Q: A tyrosine stands out from a helix at this site on a DNA polymerase beta domain protein region from Bacteroidota. How does the starting nanobody meet it?

Target: MTRQAFIQAVKQVIQQIDPQAEVWLFGSQARGDARPDSDWDFLMLTDMPVDRRFKYAVWDRLNDLELDAERVISTRIHNKTQWHQLAVTDLYQTVQQEGKRL

Starting nanobody: QVQLVESGGGVVQPGRSLRLSCAASGFTISDYTMGWYRQAPGKQRELVAYIGIFGNYARYADSVKGRFTISRDNSKNTMYLQMNSLKPEDTAVYYCARWGVLGGIFIYWGQGTQVTVSS

The predicted pose of the binder on its target:
Amino acid sequence: MTRQAFIQAVKQVIQQIDPQAEVWLFGSQARGDARPDSDWDFLMLTDMPVDRRFKYAVWDRLNDLELDAERVISTRIHNKTQWHQLAVTDLYQTVQQEGKRL
Amino acid sequence: QVQLVESGGGVVQPGRSLRLSCAASGFTISDYTMGWYRQAPGKQRELVAYIGIFGNYARYADSVKGRFTISRDNSKNTMYLQMNSLKPEDTAVYYCARWGVLGGIFIYWGQGTQVTVSS
């Protein structure tokens, strides 16, 4: 599976759960300095309530994709409104500096 | 402190079986999606099997379906991978993994156990 096909597959899995979700790529795969064993870091921003059950439902769907992709997927999940309240966090600043909206 | 310790690897002939164990400490395994990854020489790490927390279902890579079984024993806080009908292509370091954020880390990894399938 090519890089571009993989990124689109991840986006499609997330947007099957919430068609209005924002999907961002960040971390070493966005910077271009990934090592062969580097995770693929994604951010999902959603208007849906984000609780433990929702997060594990999303992660389970992404694990199904991971079974075929020979890649490690790491996905952070936040509510869109609450995301702006995290502006002082390292994650928020990292996504702002290097994130790519898909 | 989260620790994952794999054991049960070894050298076996094709067609034989091994059972890997992943002893967990610092968390309760029934609260997290858990899985097994493997990494063969010169290849990227790949997810082999996982077991979820809701519905408690198990899923497998196509390359191991029907041969491998993931399970967990919550009373021992231990996850297992039963590997039957082993092939040379299964030769790899096997890692157990836990999903979910703790201390900024999304996936916790064990140190790995070597499985070698050769005649």

A: Every structure and binding verdict here comes from computation, not measurement. With each chain numbered sequentially, that tyrosine is target Tyr56, and binder Thr33, Ile53 and Phe54 gather around it. CDR2 also reaches target Asp60 and Asp64, while CDR3 and the framework extend onto a neighbouring strand.

Q: Might the binder's Ser30→Arg variant be expected to bind more poorly?

A: Yes, much poorer binding is expected. Ser30 in CDR1 has no stable contact, and the variant cannot be placed reliably, so contacts don't explain the loss.

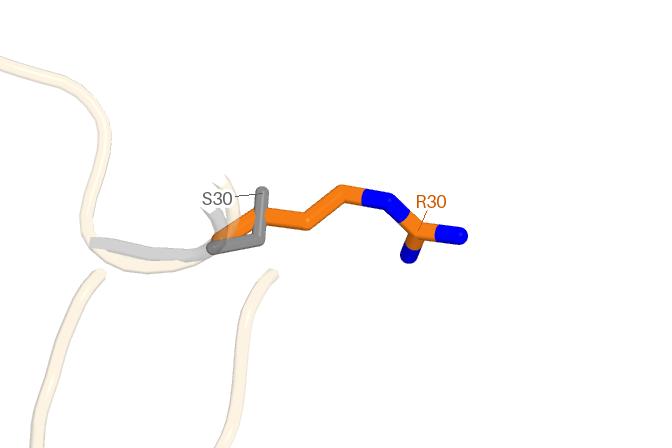
Ser30→Arg overlaid on the earlier pose, old side chain gray and new orange, with no target residue (blue elsewhere) near enough to draw. In every panel, a dashed line is a polar contact in that particular model; a bond that most other predictions lack is treated as absent in the text.

Q: True or false: relative to the starting design, Thr33→Ser would favor binding.

A: False; it is predicted to disfavor binding strongly. Thr33 in CDR1 rests against target Tyr56 and hydrogen-bonds to target Asp60. Serine keeps the hydroxyl, so the missing methyl may matter, though the variant's pose is uncertain.

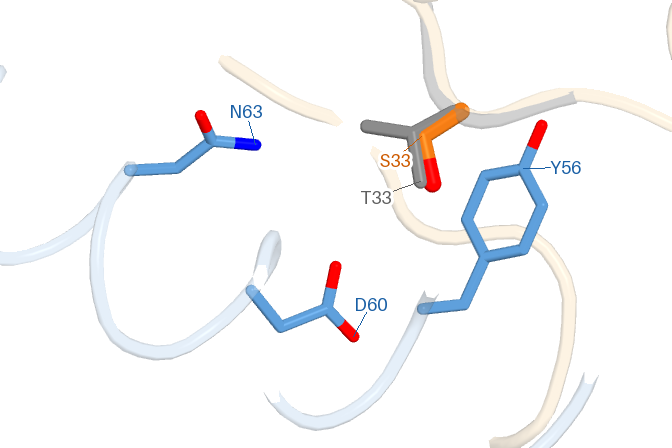
Thr33→Ser overlaid on the earlier pose, with target Tyr56, Asp60 and Asn63.

Q: What happens when the binder carries Phe54→Leu?

A: Predicted binding deteriorates sharply. The CDR2 ring lies against target Arg53 and Tyr56. Leucine yields no dependable pose, suggesting that being hydrophobic is not enough here.

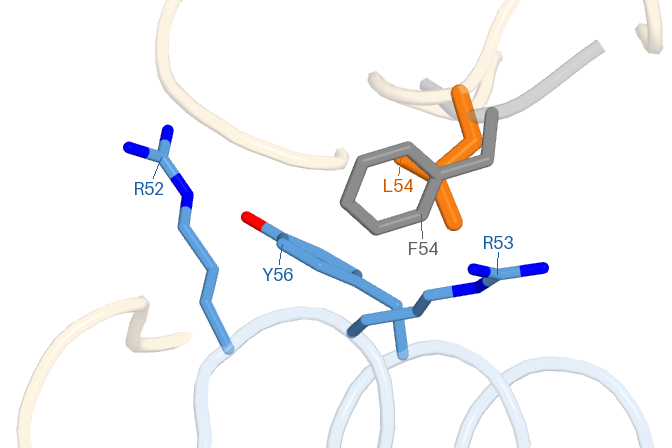
Phe54→Leu, with target Arg52, Arg53 and Tyr56.

Q: Does binding get worse or better with Ile107→Ala?

A: Much worse, the prediction says. Ile107 in CDR3 only grazes target Val72 and Ile73, and the variant's placement is unclear. Such light contact hardly explains the drop.

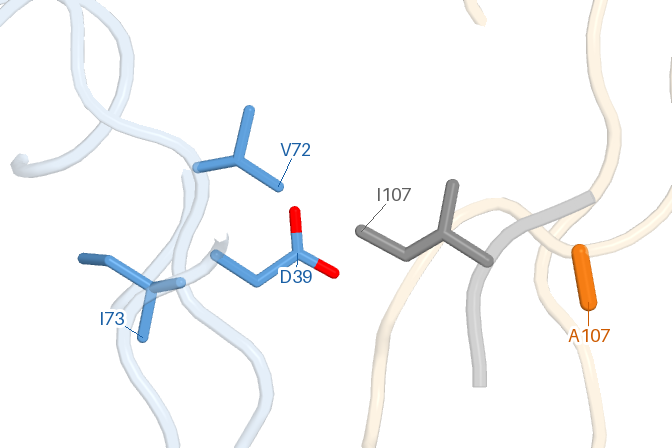
Ile107→Ala, with target Asp39, Val72 and Ile73.

Q: Explain what Phe106→Trp does to binding.

A: It severely impairs modelled binding. Phe106 in CDR3 sits against target Trp59 and Ser74. The larger ring may not fit, but no trustworthy pose confirms that.

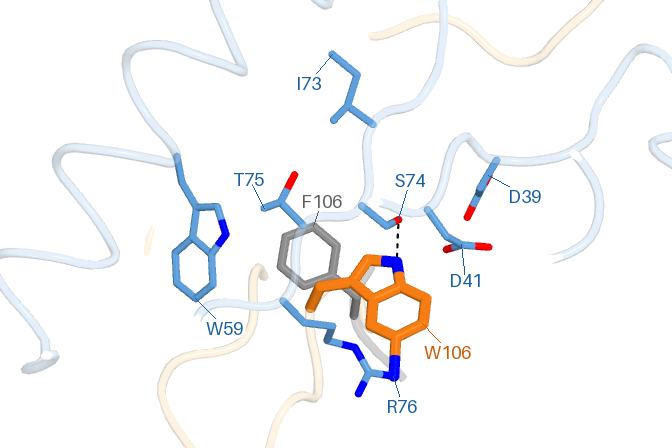
Phe106→Trp, with target residues including Trp59, Ser74 and Arg76.

Q: Would Ile105→Asp make the binder better?

A: Probably, yes; predicted binding improves, making this the best design so far. Ile105 in CDR3 has no lasting contact. Aspartate forms a salt bridge with target Lys55, leans on target Trp59 and Arg76, and hydrogen-bonds to the backbone of target Ile77, while binder Phe106 leaves Trp59. An acid plausibly suits this basic patch, though simply removing isoleucine could be what helps.

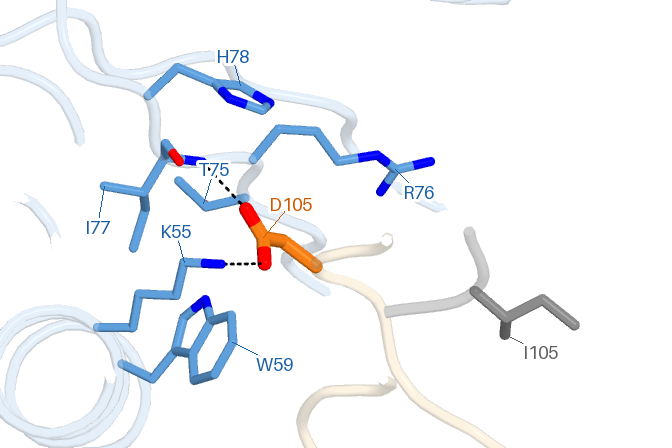
Ile105→Asp, the old binder overlaid on the new pose, with target Lys55, Trp59, Arg76 and Ile77.

Q: With Asp105 carried forward, might Trp99→Phe be expected to bind more poorly?

A: Yes, far poorer binding is expected. Trp99 in CDR3 touches target Trp59 and Asn63, hydrogen-bonds to the latter, and has a backbone hydrogen bond with target Tyr56. Phenylalanine gives no reliable pose, perhaps because it is smaller and lacks the ring NH.

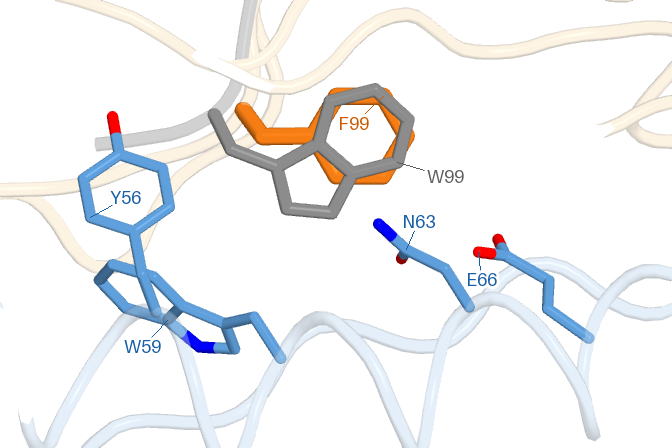
Trp99→Phe, with target Tyr56, Trp59, Asn63 and Glu66.

Q: True or false: Gly103→Ile would favor binding.

A: False; computed binding falls steeply, and the pose becomes uncertain. Gly103 makes no consistent contact, so the interface offers no explanation. CDR3 may need glycine's backbone freedom.

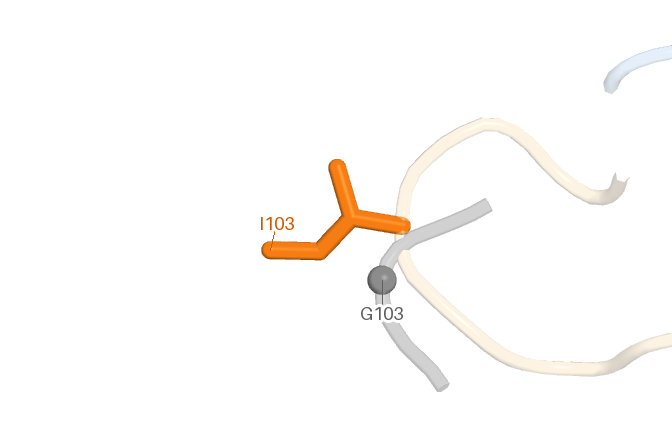
Gly103→Ile, with no target residue near enough to draw.

Q: What happens with Thr33→Tyr?

A: Binding is predicted to deteriorate greatly. In the best design so far, Thr33 touches just target Tyr56. A ring may crowd that spot, though the variant has no settled placement.

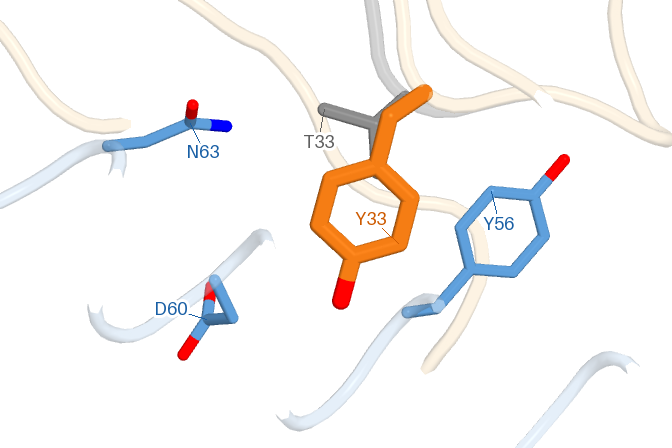
Thr33→Tyr, with target Tyr56, Asp60 and Asn63.

Q: Is binding worse or better with Phe54→Ile?

A: Better, by prediction, and the substitution is kept. Isoleucine lies against target Arg53 and Tyr56 just as phenylalanine does, so the contacts alone don't explain the gain. Since leucine fares badly in an earlier round, branching near the backbone may give a better fit.

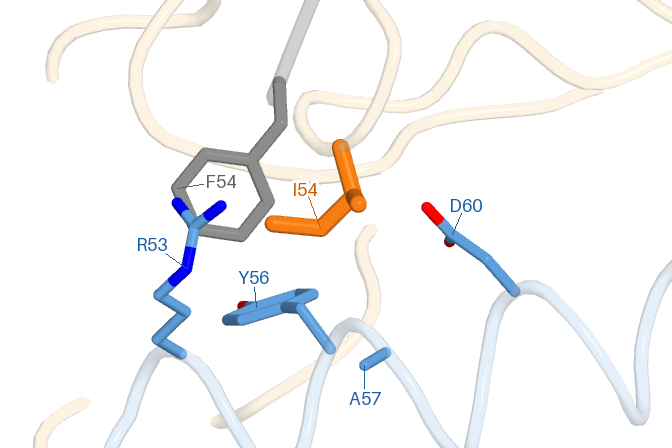
Phe54→Ile, with target Arg53, Tyr56, Ala57 and Asp60.

Q: Explain what Gly52→Ser does.

A: It enhances predicted binding and joins Ile54 and Asp105 in the best design so far. This CDR2 glycine merely brushes target Asp60, whereas serine hydrogen-bonds to it. Binder Tyr57 also gains a hydrogen bond to that acid, while binder Thr33 loses its own, which comes and goes between designs. A small hydroxyl seems well suited to the carboxylate.

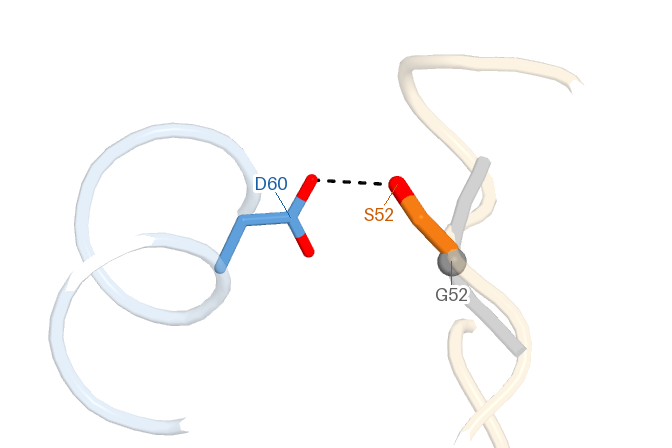
Gly52→Ser, with target Asp60.

Q: Would Thr33→Tyr make this updated binder better?

A: Probably not; it looks far worse in the prediction. Tyrosine keeps threonine's contact with target Tyr56, hydrogen-bonds to that residue's backbone, and both touches and hydrogen-bonds to target Asp60. Binder Asp31 and Asp105 gain contacts too. However, binder Ile54 leaves target Arg53, and binder Trp99 loses its backbone hydrogen bond with target Tyr56. The ring may win its contacts by displacing more useful ones.

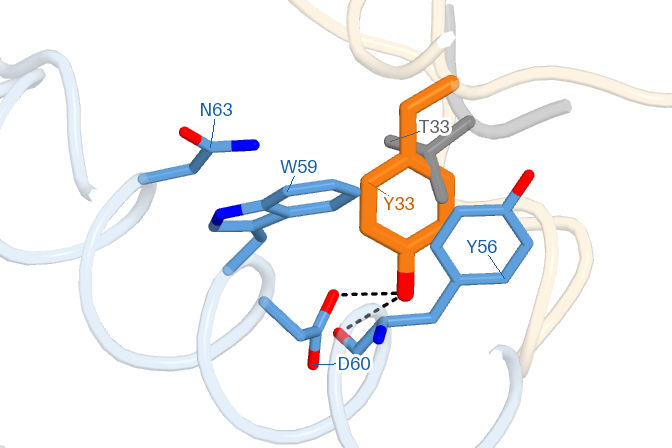
Thr33→Tyr, with target Tyr56, Trp59, Asp60 and Asn63.

Q: Might Thr33→Trp be expected to bind more poorly?

A: Yes, much poorer binding is expected, with no credible pose. Tryptophan is probably too bulky for threonine's place beside target Tyr56.

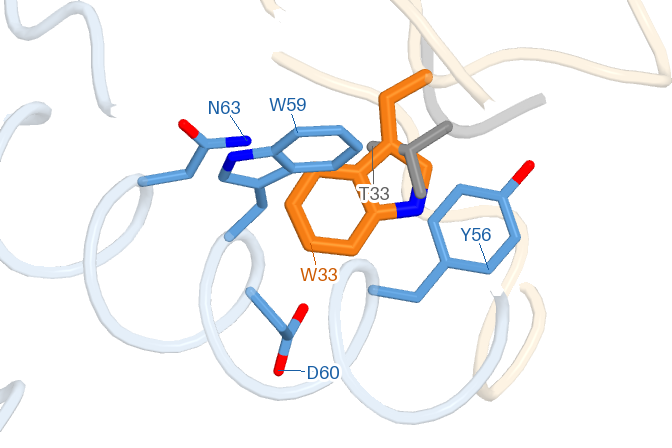
Thr33→Trp, with target Tyr56, Trp59, Asp60 and Asn63.

Q: True or false: Asp105→Leu would favor binding.

A: False; predicted binding is about the same, so Asp105 stays. By now the aspartate rests on target Trp59 and Arg76 without its salt bridge. Leucine holds no stable contact, though binder Phe106 picks up target Thr75. This suggests that the charge is dispensable, and the earlier gain may owe something to losing isoleucine.

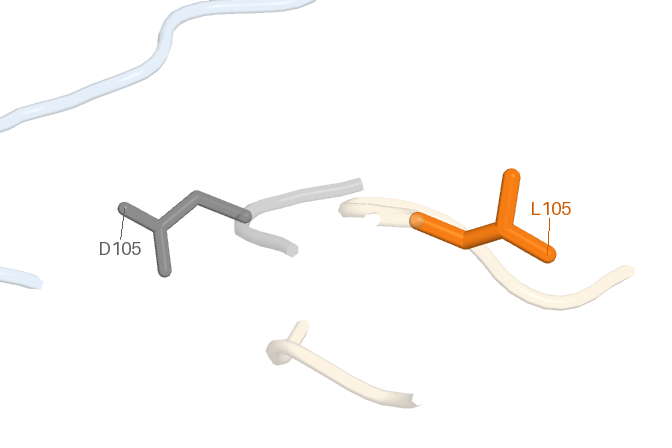
Asp105→Leu, the old binder overlaid on the new pose, with no target residue near enough to draw.

Q: What happens when the binder carries Gly100→Asp?

A: Modelled binding stays roughly level, and the CDR3 glycine is retained. It skims target Tyr56 and Trp59, while aspartate skims only Trp59. Binder Val101 gains contact with target Arg52 and Tyr56, and binder Ala61 with target Leu67, to no evident benefit.

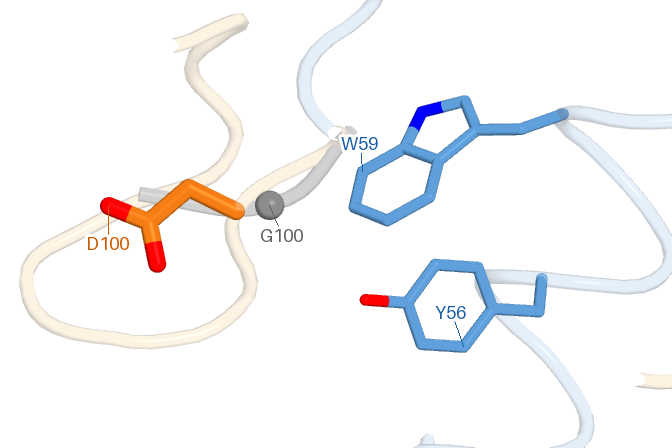
Gly100→Asp, with target Tyr56 and Trp59.

Q: Does binding get worse or better with Thr33→Val?

A: Far worse is the prediction, and the pose is unresolved. Valine mimics the shape threonine presents to target Tyr56 but lacks its hydroxyl. Taken with serine and the aromatics, this suggests that the position needs a hydroxyl, a methyl and small size together.

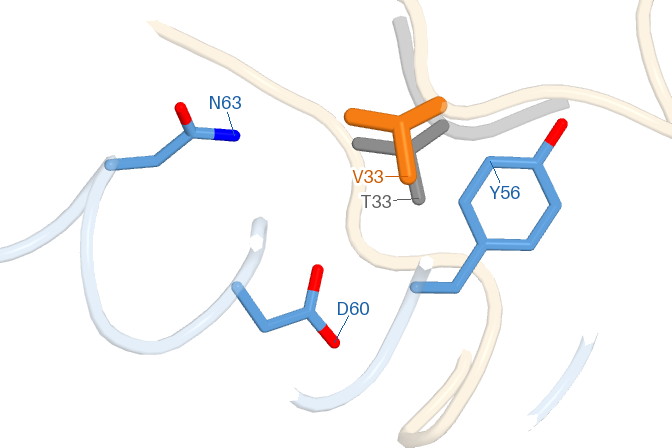
Thr33→Val, with target Tyr56, Asp60 and Asn63.

Q: Explain what Ser52→Tyr does.

A: It greatly impairs computed binding. Serine hydrogen-bonds to target Asp60 from close range. Tyrosine carries its hydroxyl much farther out and probably cannot fit, although its placement is uncertain.

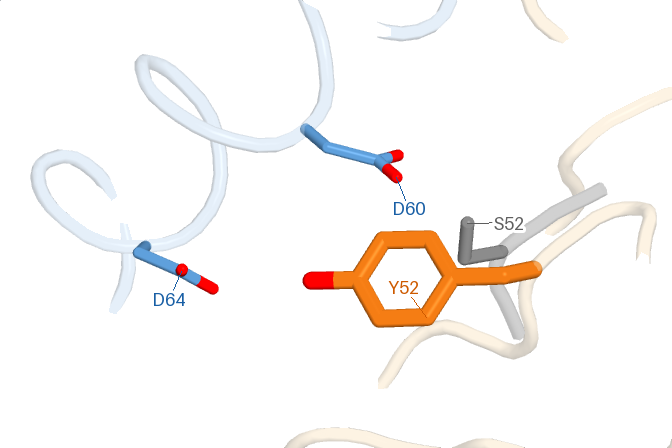
Ser52→Tyr overlaid on the earlier pose, with target Asp60 and Asp64.

Q: Would Ser52→Asn make the binder better?

A: Probably not; predicted binding is far worse. Asparagine keeps the hydrogen bond to target Asp60 and also presses against it, while binder Trp99 loses contact with target Trp59. Even modest extra bulk seems to disturb the surrounding interface.

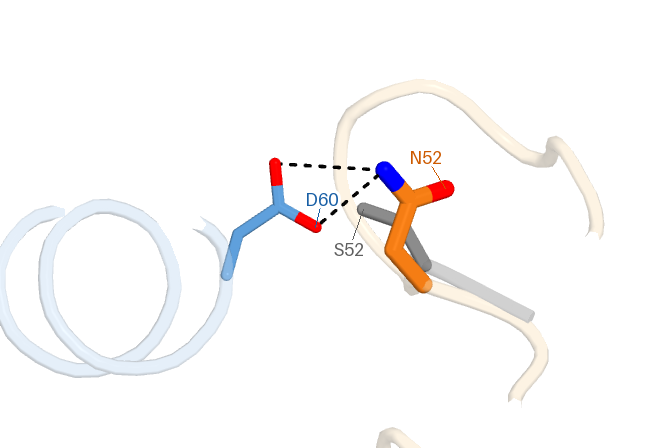
Ser52→Asn, with target Asp60.

Q: Which design is best overall?

A: The one carrying Gly52→Ser/Phe54→Ile/Ile105→Asp. It is predicted to bind far better than the start, with a confidently modelled interface.

Its sequence: QVQLVESGGGVVQPGRSLRLSCAASGFTISDYTMGWYRQAPGKQRELVAYISIIGNYARYADSVKGRFTISRDNSKNTMYLQMNSLKPEDTAVYYCARWGVLGGDFIYWGQGTQVTVSS

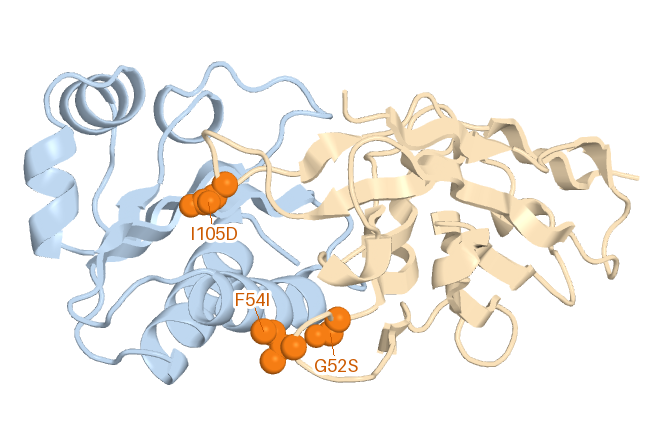
The whole final complex, target pale blue and binder pale orange, with side chains that differ from the start as orange spheres.

Q: What does this target want from a binder?

A: The predictions favor compact, precisely shaped side chains along the target helix: binder Thr33 against target Tyr56, branched Ile54 against target Arg53 and Tyr56, and the small hydroxyl of Ser52 at target Asp60. In CDR3 they favor Trp99 against target Trp59 and Asn63, and Phe106 against target Ser74. Aspartate beats isoleucine at binder position 105, though leucine does about as well as aspartate, and position 100 tolerates an acid.

Binder Tyr50 and Arg59 engage target Asp64, and framework Tyr37, Leu47 and Trp109 cover the area around target Glu66, Leu67 and Val72, but no round tests them.

The predictions argue against replacing binder Thr33 even with close relatives, enlarging Ser52, putting leucine at position 54, or swapping the aromatics at 99 and 106. They also favor keeping binder Ser30, Gly103 and Ile107, since a residue that scarcely meets the target is not necessarily free to change.